Biochemist: The target is a bacterial cysteine-rich CPCC domain-containing protein.

Target sequence: MKEHNCRVCGLDIEDKPWGEDEKCPTYEVCLCCGVEFGNEDYTIESTKEYRKQWIKKGCLWFNSKKKPENWNFEEQMLDIPVEYK

Starting nanobody, numbered sequentially along the chain: QVQLVESGGGMVQPGGSLRLSCAASGFTFRNYAMSWVRRAPGKGPEWVSVIAPGAGFTSYADSVEGRFTISRDNAKNTLYLQMNSLKPEDTALYYCARHAETPDEEEYAYWGQGTQVTVSS

Structural biologist: Every structure and outcome here reflects how a prediction model sees the interface, and none is a laboratory measurement.

Biochemist: What does V50W+H99D do to the nanobody?

Structural biologist: V50 in CDR2 rests against target I55 and K56. H99 in CDR3 lies against target K57 and G58, hydrogen-bonding to the K57 backbone. The pair is disfavored by the calculation, and no reliable binding pose emerges. Tryptophan's bulk or the loss of histidine's contacts could be responsible.

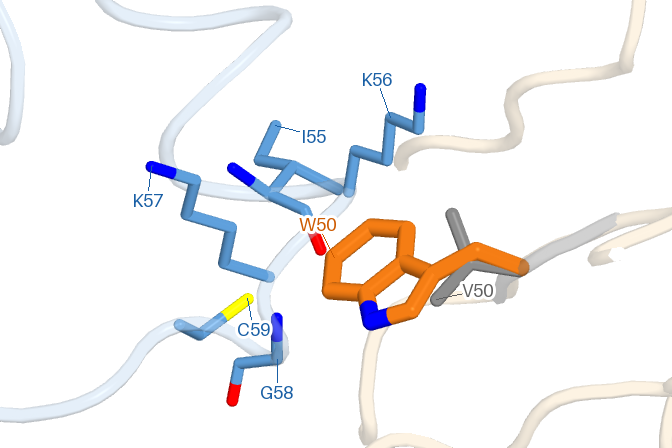
V50W overlaid on the earlier pose near target I55 to C59, with the old side chain gray, the new one orange and target residues blue. Dashes in these pictures mark polar contacts in a single prediction; the text follows the consensus of the predictions, so the two can differ.

Biochemist: How about V50I+G54T?

Structural biologist: That changes the same valine, plus a CDR2 glycine that grazes target E74. Predicted binding is reduced, and the nanobody's placement becomes uncertain. Both substitutions add bulk, but their effects can't be separated.

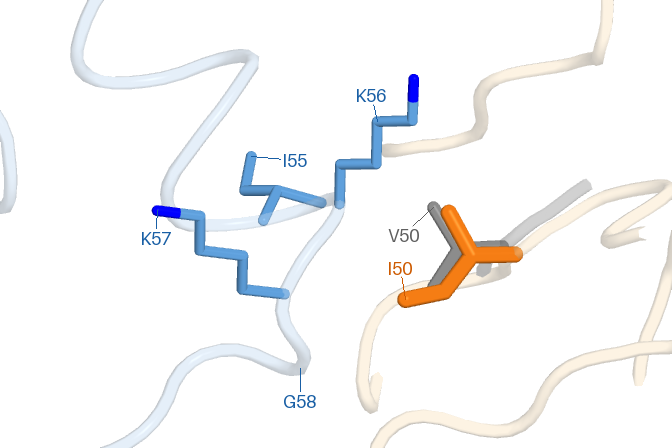
V50I beside target I55, K56, K57 and G58.

Biochemist: And E101P?

Structural biologist: E101 in CDR3 only brushes target L60 and S64. The substitution is computed to be unfavorable, leaving no dependable pose. Proline restricts the backbone and removes its amide hydrogen, which may distort the loop.

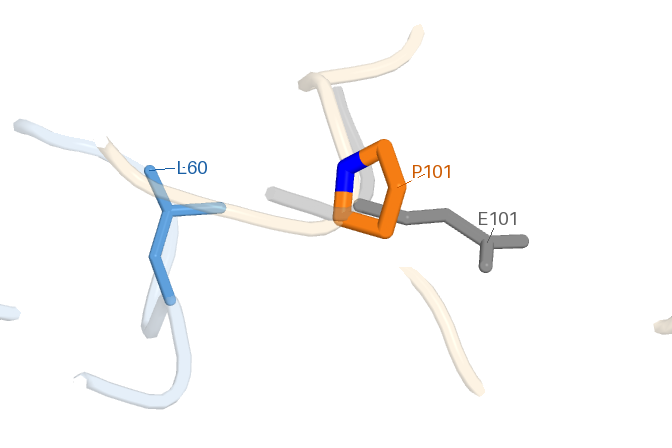
E101P near target L60.

Biochemist: What happens with N31F?

Structural biologist: N31 in CDR1 makes marginal contact with target W71. Predicted binding is essentially unchanged, so the starting design remains the incumbent. Phenylalanine merely skims target K67 and E69, probably burying too little surface to matter.

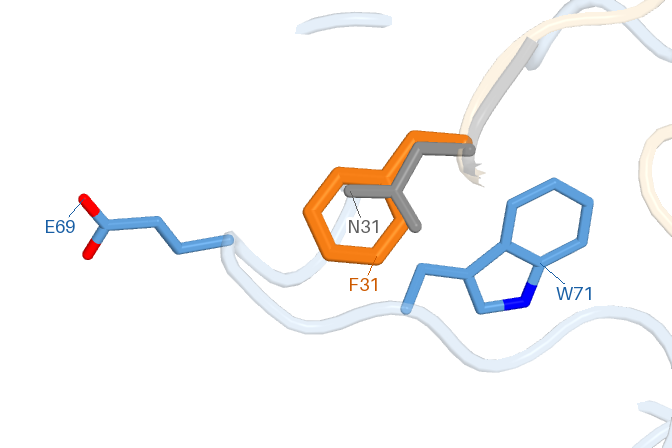
N31F with target E69 and W71.

Biochemist: What about H99D alone?

Structural biologist: This replaces the histidine that meets target K57 and G58. The calculation disfavors it, and again cannot place the nanobody reliably. A negative charge might seem suited to nearby lysines, but aspartate probably cannot reproduce the ring's packing or its hydrogen bond to the target backbone.

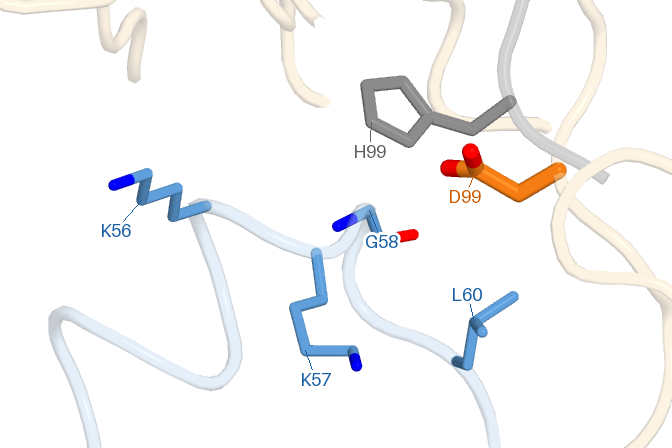
H99D among target K56, K57, G58 and L60.

Biochemist: And R30Y?

Structural biologist: R30 in CDR1 has no consistent contact with the target. Predicted binding stays about level, and arginine is retained. Tyrosine just reaches target W71, suggesting that this position is peripheral.

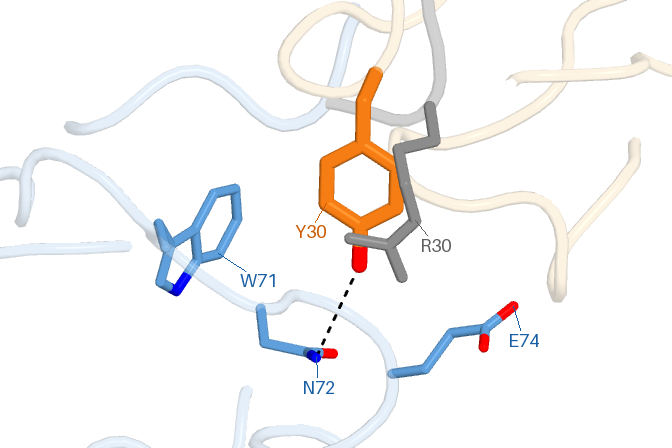
R30Y near target W71, N72 and E74.

Biochemist: How does A52Y+T102H fare?

Structural biologist: A52 in CDR2 sits against target F73, and T102 in CDR3 against target S64. This variant is computed to be unfavorable, with no trustworthy pose to inspect. Tyrosine may not fit where alanine does, though the histidine could also be responsible.

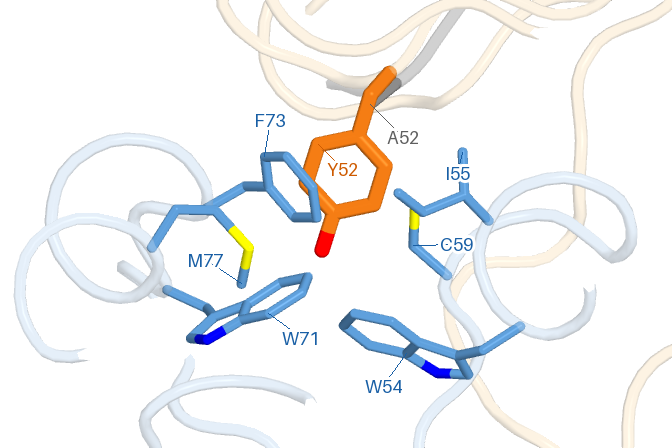
A52Y overlaid on the earlier pose, among target W54, I55, C59, W71, F73 and M77.

Biochemist: What does S59I do?

Structural biologist: S59 in CDR2 has only a glancing contact with target K52. The substitution is favored by the calculation, and this variant becomes the incumbent. Isoleucine nestles against target K52, I55 and K56. Lysines have long hydrocarbon stems beneath their charged tips, so these three plausibly form a nonpolar patch that serine is too small and polar to cover.

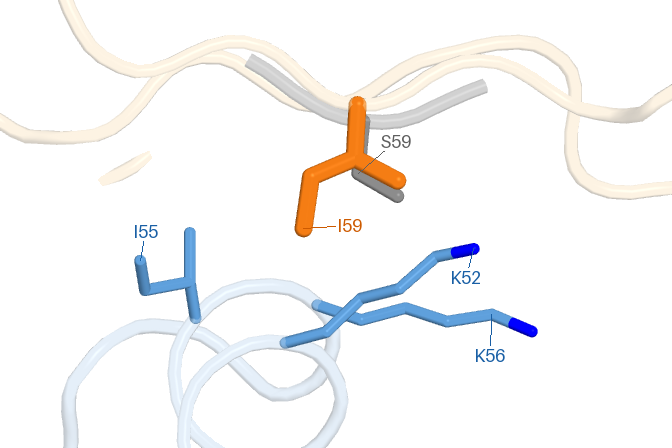
S59I beside target K52, I55 and K56.

Biochemist: And P103V+E107I on that background?

Structural biologist: Both are in CDR3, where P103 leans on target L60 and E107 scarcely reaches target K56 and K57. Predicted binding is improved, and both substitutions carry forward. V103 keeps the L60 contact, while I107 now lies against K57. Covering that lysine's stem may be worth more than a loosely placed opposite charge, but replacing proline could also relax the loop, so neither gets sole credit.

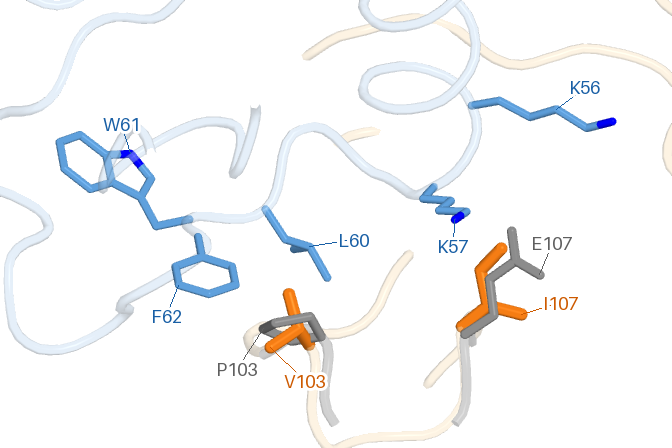
P103V+E107I with target K56, K57, L60, W61 and F62.

Biochemist: What about G56L?

Structural biologist: G56 in CDR2 hardly meets target E74. Leucine is computed to be favorable and joins the incumbent. It packs against E74 and also forms a backbone hydrogen bond with that residue. The added surface and a less flexible loop may together steady this contact.

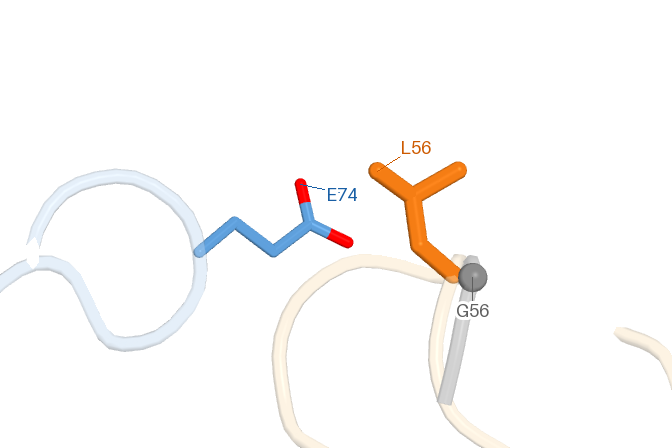
G56L beside target E74.

Biochemist: How does A55V+L56G compare?

Structural biologist: In CDR2, A55 and L56 each make a backbone hydrogen bond with target E74, and the leucine adds packing. Predicted binding is reduced relative to the incumbent. V55 touches E74 without the hydrogen bond, and G56 makes no lasting target contact. Undoing the leucine probably contributes, while valine's own effect is unresolved.

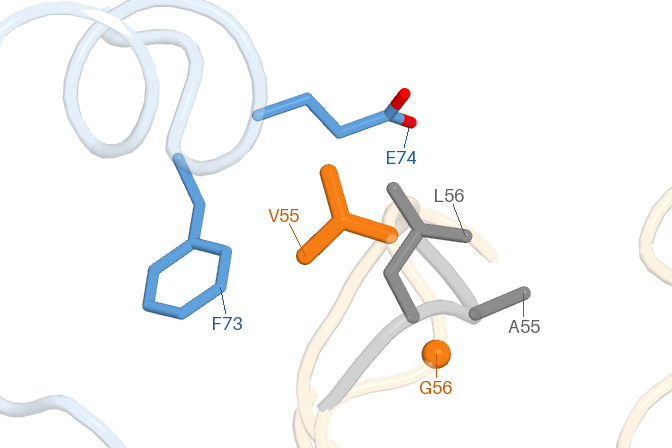
A55V+L56G near target F73 and E74, with the old binder overlaid on the new pose.

Biochemist: And H99W?

Structural biologist: H99 still contacts target K57 and G58 and bonds to the K57 backbone. The calculation strongly disfavors this variant. Tryptophan touches both residues but lacks the hydrogen bond. Nanobody I107 also loses target K57, although I59 regains a contact with target K56 that the incumbent lacks. Taken with H99D, this suggests that histidine's size and hydrogen-bonding geometry both matter.

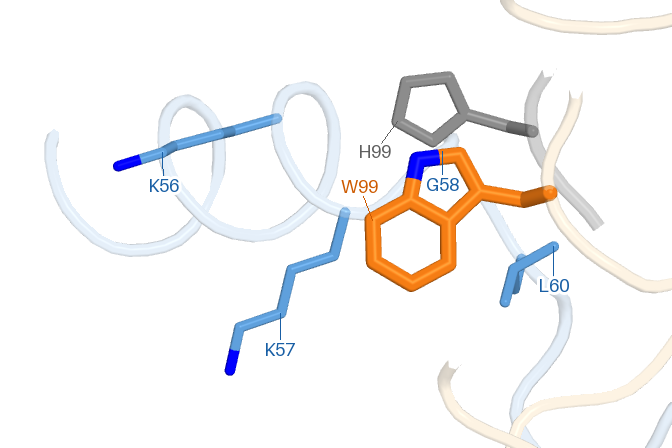
H99W among target K56, K57, G58 and L60.

Biochemist: What does V50L do?

Structural biologist: In the incumbent, V50 rests on target I55. Predicted binding is sharply reduced. Leucine reaches target I55 and K56, nanobody I59 picks up K56 too, and G54 gains a backbone hydrogen bond with target E74. However, nanobody P53 loses target C59, and I59 loses target K52. The longer side chain may unsettle the surrounding fit, though the contacts alone don't explain so large a penalty.

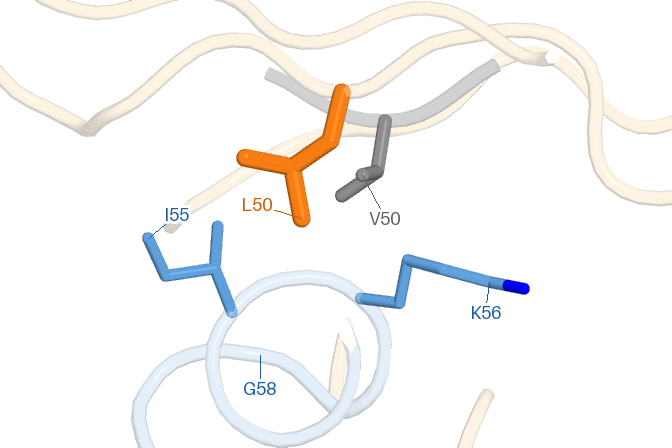
V50L beside target I55, K56 and G58.

Biochemist: How about I107F?

Structural biologist: I107 lies against target K57. Phenylalanine is computed to be unfavorable. It keeps K57 and adds target L60, nanobody V50 and I59 both reach target K56, and E101 forms a backbone-to-backbone hydrogen bond with target W61. These gains don't account for the outcome, but they show that more contacts need not mean a better fit.

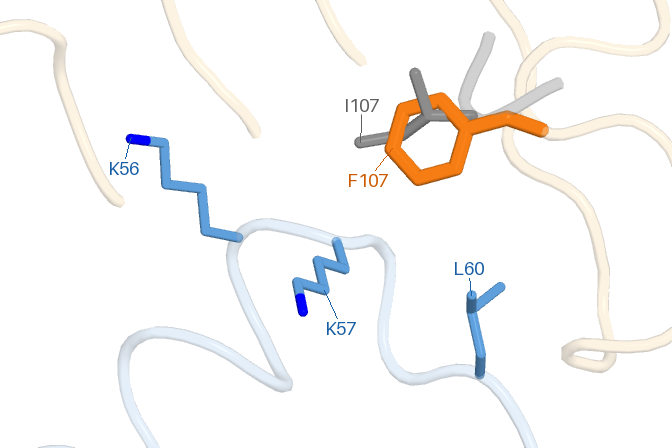
I107F near target K56, K57 and L60.

Biochemist: And L56H?

Structural biologist: L56 holds target E74 through packing and a backbone hydrogen bond. With histidine, predicted binding is reduced. Both interactions persist, and another hydrogen bond to E74 appears, so the contacts offer no clear cause. Perhaps that bond fails to repay the cost of stripping water from the polar groups.

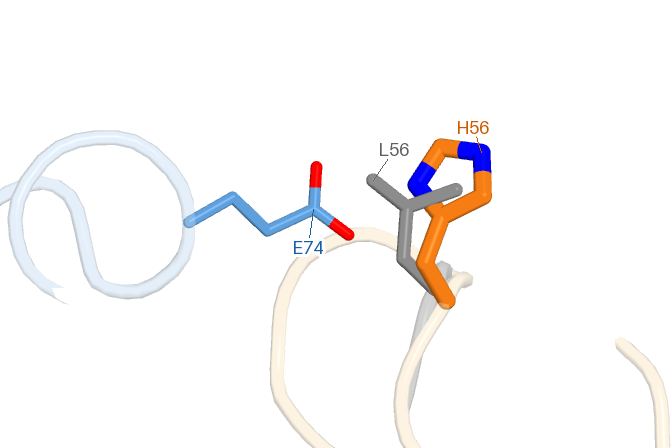
L56H beside target E74.

Biochemist: What happens with V50T+F57R?

Structural biologist: V50 contacts target I55, while F57 in CDR2 spreads across target I55, F73, E74 and M77. The pair is heavily disfavored by the calculation. The nanobody shifts, with T50 touching target I55 and K56. Of the ring's partners, R57 keeps only F73, and it sits near the positive charge of target R51. Lost hydrophobic packing and charge repulsion are plausible causes, but threonine's polarity may contribute too.

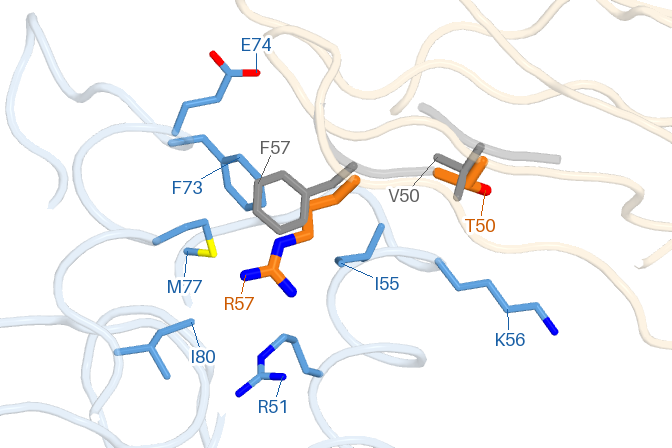
V50T+F57R among target R51, I55, K56, F73, E74 and M77.

Biochemist: Which design comes out best overall?

Structural biologist: The incumbent carrying G56L+S59I+P103V+E107I. Its predicted binding is greatly improved over the start, and its interface is modelled with confidence.

Its sequence: QVQLVESGGGMVQPGGSLRLSCAASGFTFRNYAMSWVRRAPGKGPEWVSVIAPGALFTIYADSVEGRFTISRDNAKNTLYLQMNSLKPEDTALYYCARHAETVDEEIYAYWGQGTQVTVSS

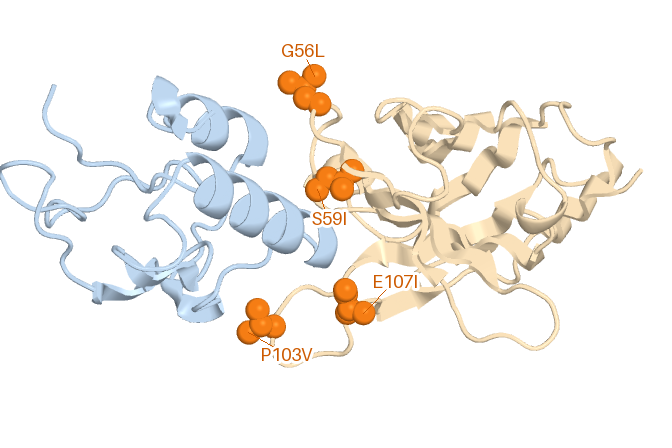
The whole final complex, with the target pale blue, the nanobody pale orange and side chains that differ from the start as orange spheres.

Biochemist: So what does this target want from a binder?

Structural biologist: The predictions favor closely sized nonpolar side chains around a few hydrogen bonds. In CDR2, the preferred design has aromatic F57 over target I55, F73 and M77, compact V50 against I55, and small A52 and P53 against F73. A55 and L56 supply backbone hydrogen bonds with target E74, and leucine is preferred to glycine or histidine at position 56.

Along the target's lysine-rich helix, the predictions favor aliphatic packing: I59 on target K52 and I55, and I107 on target K57, the latter introduced together with V103 on target L60. Histidine is preferred at 99, where it bonds to the target K57 backbone. Nanobody A33, framework W47 and T102 complete the interface at target G58, K56 and S64 respectively, though their individual needs are untested.

The calculations argue against leucine at 50, aspartate or tryptophan at 99, proline at 101 and phenylalanine at 107. Bulk at 52 and positive charge at 57 are also suspect, though only from paired substitutions. The aromatics tried at 30 and 31 bring no predicted gain.